The starting design is an antibody Fv directed at a TFIIB cyclin-like domain-containing protein from Halobacteria. Every structure and binding effect described here is computed; none is measured.

Target sequence: MFVPRLASDLGCPDEIRQRVRALAEQAEARGVTTGVHPAGFAAACLYKAGREEGRWLTQSEVAGAANSSLTTIRNHRDTLQQLDEEYRVGTKGNTEKREASTQAEVR

Starting design: VH: QVQLQQSGAELVKPGASVKLSCKASGYTLTQPSSHWVKQRPGQGLEWIGEINPRYGVANYNQIFEGKATLTVDKSSTTAYLQLSSLTSEDSAVYYCARRRQNGPPFVYWGQGTSVTVSS VL: DIVMTQSPSSLTVTAGEKVTMTCKSSQSPSERNDGRNDLTWYQQIPGQPPKLLIYWASKRQSGVPDRFTGSGSGTDFTLTISSVQAEDLAVYYCQNQDDDALTFGVGTKLELK

A model of the two together, with the target as the first chain:
């Protein structure tokens, strides 16, 4: 929704954009996006996806781009973290697969 | 070439305030946040906070709340650090630093601004 | 708050020696993102600003010599200099990229005998 504009403003690559879409879809499926500020939520997805990919976007940068607050970013970050932890419990086998891929990449 | 230009050294009295500046040049697109780092003589590095120069949203290290105020001049892409109620503990070199756009943290550093608080 | 503990506080070595220094964080940076460790190392030569050496715990910044190796995971990280040169005499800082606030270790000073 707001992701292409925010990602362009922040100079984010396509890999981060794909992960942001996945996070937003997961959150919508769980019903946690009803009534939230759309740009602030998109910014928090971008922040979390950037952290996962080792991009050093800061809370100040994403909040600023979305015309949102640090508090809003942190609240949505916590919600996204909770959802991600629930997903990890449900995908233990996939977690093992990702860990192997990460170790091979580091090589 | 990204460069960070910091303001000159300051000699100030206890109880006063001082405002330090950091101007970035050489970015072609969006500018990352300006971070501020304190280093007392012979001591380590302390992160003060960050502010994005385009939007003015700041994030502070809790120990500097009430001591440090971060602001920006959006038109000149200049970030400012104001230190209030100065004591000898505030005597330090203050650095600004920024990441590359789409790159690792704290690649670009200013030369530092020395602040000396003397009675 | 995440606390970064560096050890030793100083090292005195002979040129050509292998040097190892450690950094321990109170919370793991890797818990957040698929095993990636968002820990950085900086070199500070006296009178100069810090210089980025290593990011993602083990990736050398462009222009950093091969003798610098970062390693570690979880809460325990190591910077190794395989053969110390005179120009490596500096203070080395680790830093986490914590979610809400950044913290530096207190540094390890490297000196030549």
């Amino acid at each position: 929704m707001f992701v292409p504009r925010l990602a362009s403003d922040l100079g984010c690559p396509d890999e981060i954009r794909q992960r942001v879409r996945a996070l937003a879809e997961q959150a919508e499926a769980r019903g946690v996006t009803t009534g939230v500020h759309p740009a602030g939520f998109a910014a928090a997805c971008l922040y979390k996806a950037g952290r996962e990919e080792g991009r050093w976007l800061t809370q100040s940068e994403v909040a600023g781009a979305a015309n949102s607050s640090l508090t809003t970013i942190r609240n949505h970050r916590d919600t996204l973290q909770q959802l991600d932890e629930e997903y990890r419990v449900g995908t233990k086998g996939n977690t093992e697969k990702r860990e192997a891929s990460t170790q091979a990449e580091v090589r | 070439q990204v460069q960070l230009q910091q303001s000159g050294a300051e000699l100030v009295k206890p109880g006063a305030s001082v405002k330090l500046s950091c101007k970035a040049s050489g970015y072609t697109l969006t500018q990352p946040s300006s971070h501020w780092v304190k280093q007392r003589p012979g001591q380590g590095l302390e992160w003060i906070g960050e502010i994005n120069p385009r939007y003015g949203v700041a994030n502070y290290n809790q120990i500097f709340e009430g001591k440090a105020t971060l602001t920006v001049d959006k038109s000149s892409t200049t970030a400012y650090l104001q230190l209030s109620s100065l004591t000898s503990e505030d005597s330090a070199v203050y650095y600004c630093a920024r990441r590359r756009q789409n790159g690792p943290p704290f690649v670009y550093w200013g030369q530092g601004t020395s602040v000396t608080v003397s009675s | 708050d995440i606390v970064m503990t560096q050890s030793p506080s100083s090292l005195t070595v002979t040129a050509g020696e292998k040097v190892t220094m450690t950094c321990k964080s109170s919370q793991s940076p890797s818990e957040r993102n698929d095993g990636r460790n968002d820990l950085t190392w900086y070199q500070q030569i006296p009178g100069q600003p810090p210089k980025l050496l290593i990011y993602w715990a083990s990736k050398r910044q462009s222009g950093v010599p091969d003798r610098f190796t970062g390693s570690g995971s979880g809460t325990d990280f190591t910077l190794t200099i395989s053969s110390v040169q005179a120009e490596d005499l500096a203070v080395y800082y680790c830093q986490n990229q914590d979610d809400d606030a950044l913290t530096f270790g207190v540094g390890t000073k490297l000196e030549l005998k």

Numbering is sequential along each chain. The Fv sits across a target loop and its neighboring helices. Heavy Arg99, Pro104 and Pro105 surround target Trp56, together with light residues including Asp38 and Tyr55. Heavy Ser33 and Glu50 hydrogen-bond to target Thr58, and heavy Arg99 pairs with target Glu61. Light Asp99 and Asp100 face a basic patch formed by target Arg51, Arg74 and Arg77. Each round mutates the incumbent, the best design so far.

## Round 1

Heavy Asn52Lys/Asn59Val with light Tyr55Phe gives a large predicted loss. Originally, heavy Asn52 rests against target Glu61, heavy Asn59 hydrogen-bonds to target Arg74, and light Tyr55 contacts target Trp56. Valine cannot supply that hydrogen bond, but the variant cannot be placed reliably, so the cause remains uncertain.

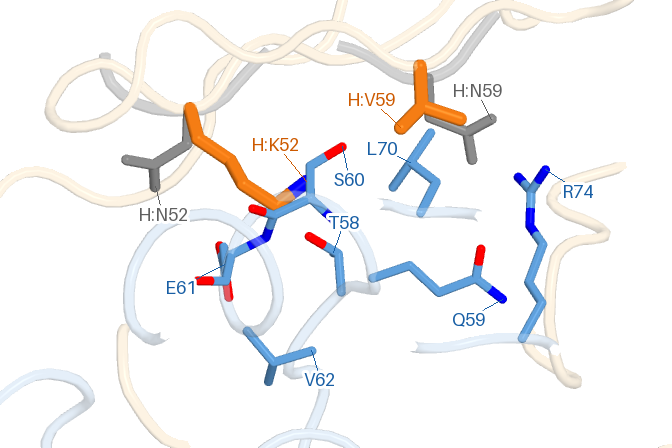
Heavy Asn52Lys/Asn59Val overlaid on the earlier pose near target Glu61, Leu70 and Arg74, with old side chains gray, new ones orange and target residues blue. These views use one predicted model apiece and draw its polar contacts as dashes; the text counts only contacts that most of the models share.

## Round 2

Light Asp99Glu is predicted to be neutral and is not kept. The longer acid lies against target Tyr47 and Gln59, giving up salt bridges to Arg51 and Arg77 and a hydrogen bond to Tyr47. Those bonds appear dispensable here.

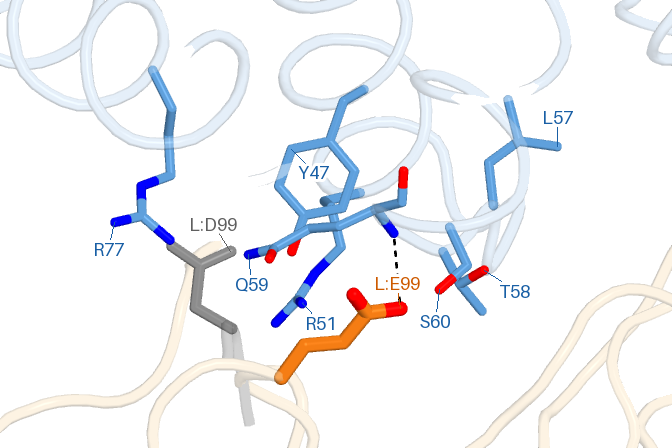
Light Asp99Glu with target Tyr47, Arg51, Gln59 and Arg77.

## Round 3

Heavy Thr30Ile/Asn59Tyr with light Arg36Gly scores far below the incumbent. The isoleucine gains packing against target Leu10, while the glycine gives up only marginal contacts. The tyrosine meets target Ser60 and Leu70 but lacks the hydrogen bond to Arg74. Added packing may be a poor substitute for that bond, though no mutation is isolated.

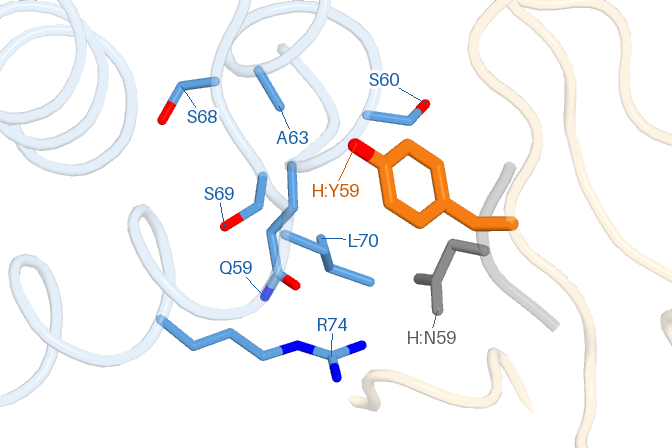
Heavy Asn59Tyr with target Ser60, Leu70 and Arg74.

## Round 4

Heavy Asn52His/Gln101His with light Asp99His scores about level with the incumbent, which stays. Heavy His52 still contacts target Glu61, and heavy His101 only grazes target Arg55. Light His99 disengages, but the pose shifts and light Glu31 and Asp98 pair with target Arg77 and Arg51, respectively. Other acids can apparently compensate.

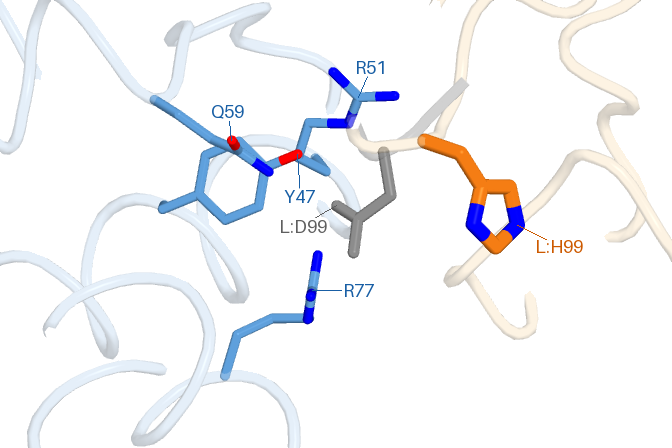
Light Asp99His with target Tyr47, Arg51 and Arg77.

## Round 5

Heavy Gly103Lys is expected to leave affinity about unchanged and is set aside. Both glycine and lysine merely brush target Trp56, suggesting that this position contributes little directly.

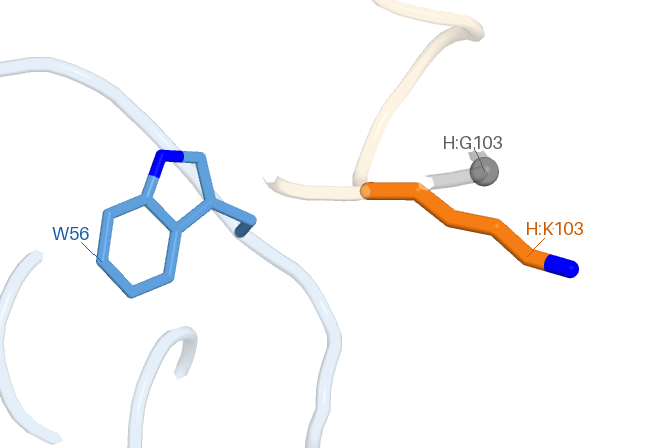
Heavy Gly103Lys beside target Trp56, with the old binder overlaid on the new pose.

## Round 6

Heavy Asn52Leu with light Arg32Ser/Asp34Ser is predicted to be deleterious. The leucine adds contact with target Ser60, light Ser32 gains hydrogen bonds to target Gln81 and Arg88, and light Ser34 skims target Glu52. However, heavy Glu50 loses its packing against target Thr58, as does light Asp38 against target Trp56. These central losses may outweigh the gains.

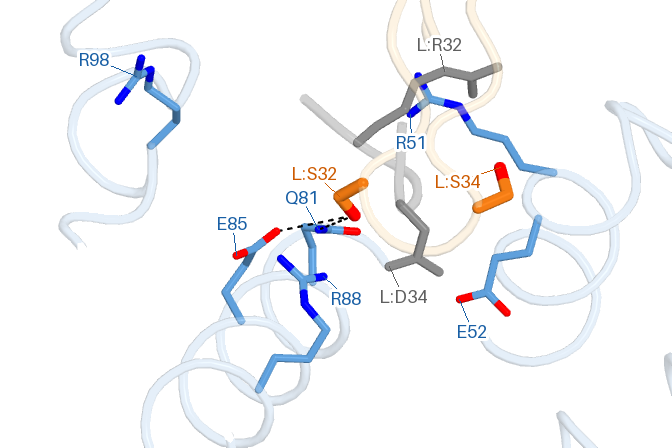
Light Arg32Ser/Asp34Ser with target Glu52, Gln81 and Arg88.

## Round 7

Heavy Thr30Val/Tyr55Ile/Ala58Leu is expected to reduce affinity. The valine settles against target Leu10, the isoleucine trades target Ala65 for Asn67, and the leucine remains peripheral. The hydrogen bond from heavy Ser33 to target Thr58 disappears, so the nonpolar substitutions may collectively disturb how the loops sit.

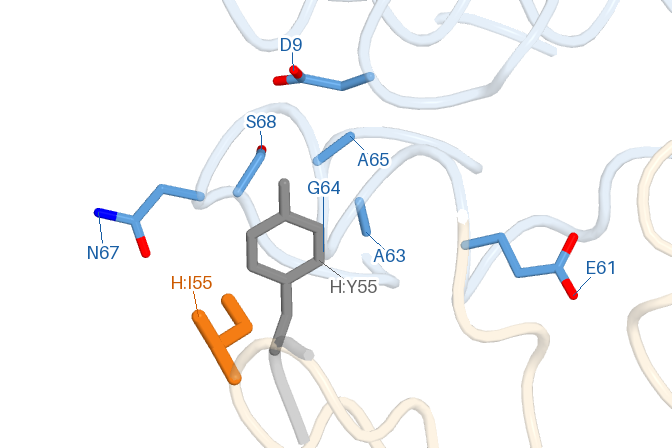
Heavy Tyr55Ile with target Gly64, Ala65 and Asn67.

## Round 8

Heavy Pro105Phe with light Asp99Ile/Asp100Ser brings a large predicted loss. No dependable pose emerges. The mutations enlarge a residue beside target Trp56 and remove both acids paired with the target's arginine patch; either crowding or lost charge pairing could be responsible.

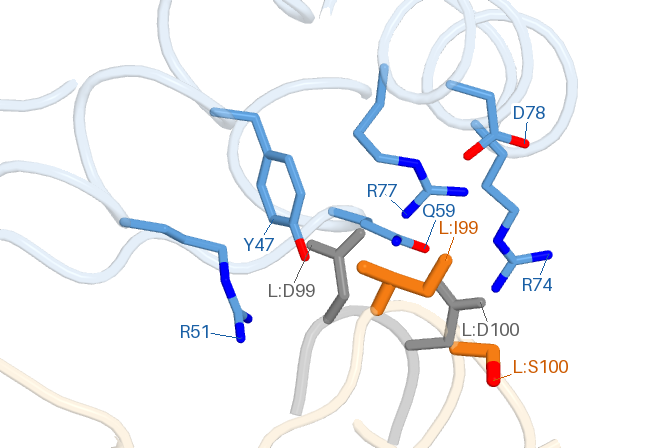
Light Asp99Ile/Asp100Ser with target Arg51, Arg74 and Arg77.

## Round 9

Heavy Glu50Asn/Arg99Lys with light Asp100Glu scores far below the incumbent. The original residues bond to target Thr58, Glu61 and the Arg74/Arg77 pair, respectively, while the variant's placement is unresolved. Two mutations preserve charge but alter geometry, and the third removes an acid. Their effects cannot be separated.

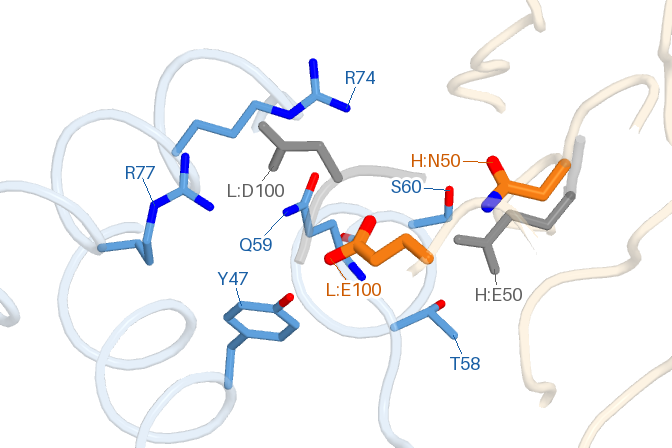
Light Asp100Glu and heavy Glu50Asn overlaid on the earlier pose near target Thr58, Arg74 and Arg77.

## Round 10

Heavy Glu50Tyr is predicted to be strongly deleterious. The ring lies against target Thr58 and Ser60 without glutamate's hydrogen bond to Thr58, and heavy Asn52 loses contact with target Glu61. This single mutation suggests that the site suits a flexible hydrogen-bond acceptor better than aromatic bulk.

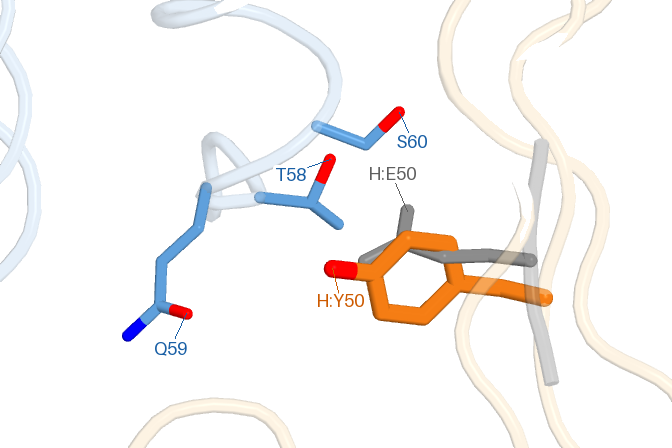
Heavy Glu50Tyr with target Thr58, Gln59 and Ser60.

## Round 11

Heavy Gly103Asn is predicted to be neutral and is not retained. Asparagine loses even glycine's faint contact with target Trp56. The pose shifts, shedding some contacts with target Thr58, perhaps offset by a new hydrogen bond from light Asn33 to target Arg51.

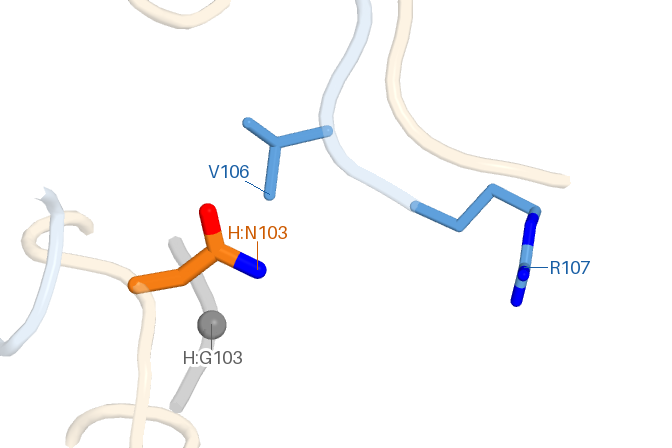
Heavy Gly103Asn with target Val106 and Arg107, the old binder overlaid on the new pose.

## Round 12

Heavy Val57Ala/Arg99Tyr/Asn102Gly is expected to reduce affinity sharply. Alanine gives up valine's close fit against target Ser60 and Leu70, and glycine loses a hydrogen bond to target Gly11. Tyrosine still touches target Trp56 but replaces neither arginine's bond to that backbone nor its salt bridge with target Glu61. Any of these losses could contribute.

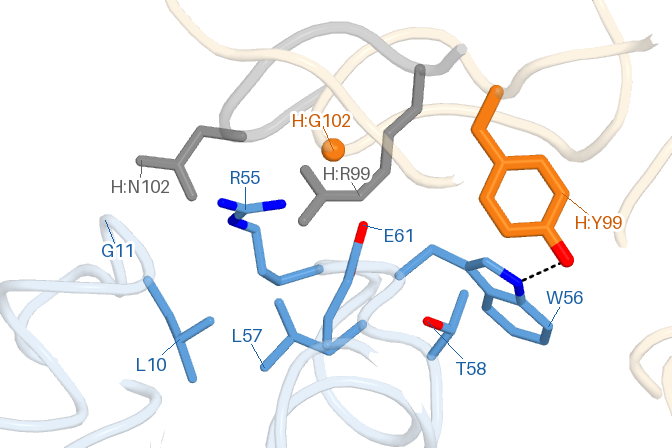
Heavy Arg99Tyr/Asn102Gly with target Gly11, Trp56 and Glu61.

## Round 13

Light Arg32Asp scores about the same as the incumbent and is left behind. Both side chains only graze target Glu52, which probably explains why reversing the charge matters so little.

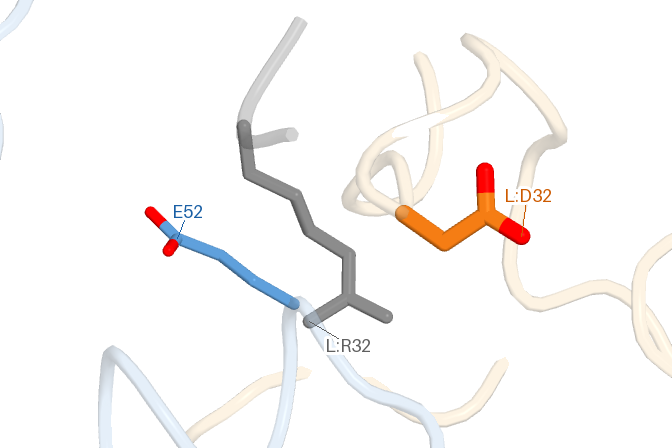
Light Arg32Asp beside target Glu52, with the old binder overlaid on the new pose.

## Round 14

Heavy Glu50Leu/Asn59Met with light Asn33Tyr yields a predicted loss. In a shifted pose, light residue 33 leaves target Glu52 and hydrogen-bonds to target Asp78. Leucine and methionine find packing partners but cannot reproduce the hydrogen bonds to target Thr58 and Arg74, a plausible source of the loss.

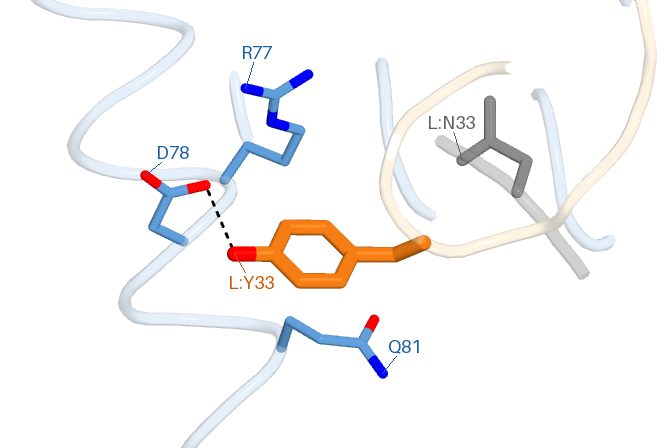
Light Asn33Tyr with target Arg77, Asp78 and Gln81, the old binder overlaid on the new pose.

## Round 15

Heavy Ser33Pro/Tyr55Leu with light Arg36Lys scores far below the incumbent. Without a trustworthy pose, only the old contacts offer clues. Proline lacks the hydroxyl and backbone NH available to heavy Ser33, which bonds to target Thr58 and Glu61. Leucine also removes the ring covering target Gly64 and Ala65.

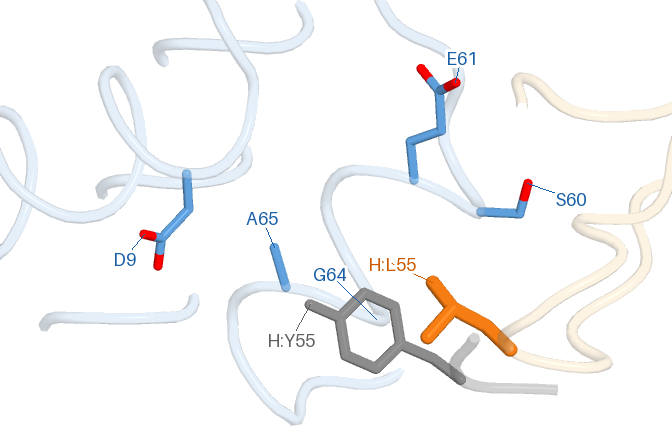
Heavy Tyr55Leu with target Glu61, Gly64 and Ala65.

## Round 16

Light Asp34Ser is expected to enhance affinity, and this variant replaces the starting design as incumbent. Aspartate has no stable target contact, and serine only brushes target Glu52. Nearby, light Arg32 now meets target Gln81, and light Glu31 meets target Glu52 despite their like charges. Removing an acid may let this loop approach an acidic surface. The same mutation appears in round 6, where its companions seem to mask the benefit.

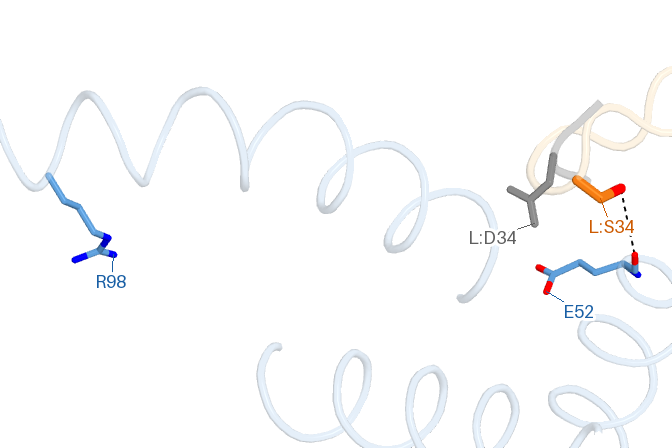
Light Asp34Ser with target Glu52 and Arg98.

## Round 17

Light Asn33Asp/Asp38Leu/Asp99Glu, added to light Asp34Ser, gives a predicted gain and is carried forward. Light Asp33 exchanges a hydrogen bond to target Asp84 for a salt bridge with target Lys48, although the target's acidic Glu52 and Asp84 lie close. Light Leu38 gives up the incumbent's salt bridge to target Arg51 but offers target Trp56 a nonpolar neighbor. Light Glu99 keeps bonds to target Tyr47 and Arg51, loses Arg77, and adds packing against Thr58 and Gln59.

The pose also shifts, bringing hydrogen bonds from heavy Arg54 and Asn102 to the backbones of target Asp9 and Trp56. Light Asp99Glu alone is predicted to be neutral in round 2, and the gain here can be credited only to the combination.

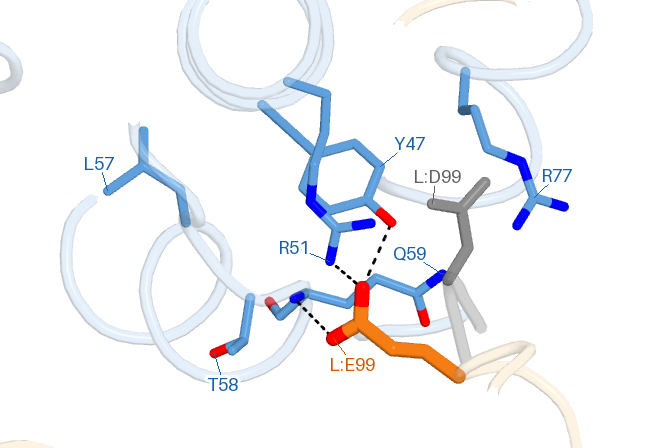
Light Asp99Glu with target Tyr47, Arg51, Thr58 and Gln59.

## The final design

The best design carries light Asn33Asp/Asp34Ser/Asp38Leu/Asp99Glu with an unchanged heavy chain. It scores far above the start, and its interface is predicted with confidence.

Final sequence: VH: QVQLQQSGAELVKPGASVKLSCKASGYTLTQPSSHWVKQRPGQGLEWIGEINPRYGVANYNQIFEGKATLTVDKSSTTAYLQLSSLTSEDSAVYYCARRRQNGPPFVYWGQGTSVTVSS VL: DIVMTQSPSSLTVTAGEKVTMTCKSSQSPSERDSGRNLLTWYQQIPGQPPKLLIYWASKRQSGVPDRFTGSGSGTDFTLTISSVQAEDLAVYYCQNQDEDALTFGVGTKLELK

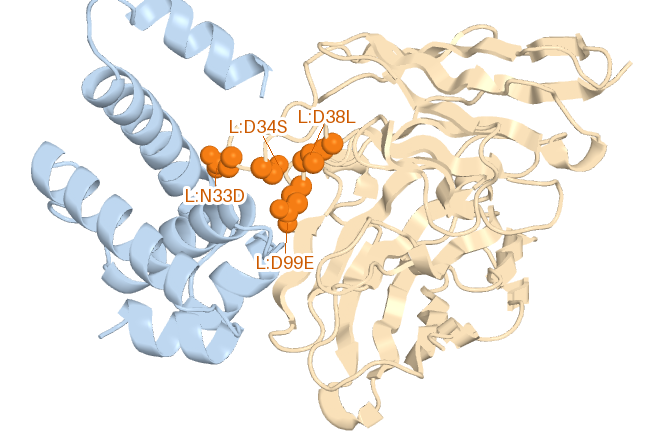
The whole final complex, with the target pale blue, the binder pale orange and side chains that differ from the start as orange spheres.

The predictions favor a light chain that presents acids to the target's basic residues: light Asp100 to target Arg74 and Arg77, light Glu31 and Glu99 to target Arg51, and light Asp33 to target Lys48. Light position 99 tolerates some variation. They also favor neutral serine over aspartate at light 34, near target Glu52, and, within the final combination, nonpolar leucine at light 38 against target Trp56.

On the heavy chain, they favor keeping aromatic Tyr55 over target Gly64 and Ala65, nonpolar Val57 against target Leu70, and polar Asn59 at target Arg74, although this evidence comes from grouped mutations. Heavy Ser33, Glu50 and Arg99 are not among the final pose's main contacts, yet every variant replacing them scores lower, with only Glu50Tyr tested alone. Above all, the predictions argue against trading the heavy chain's polar contacts for bulk or hydrophobic packing.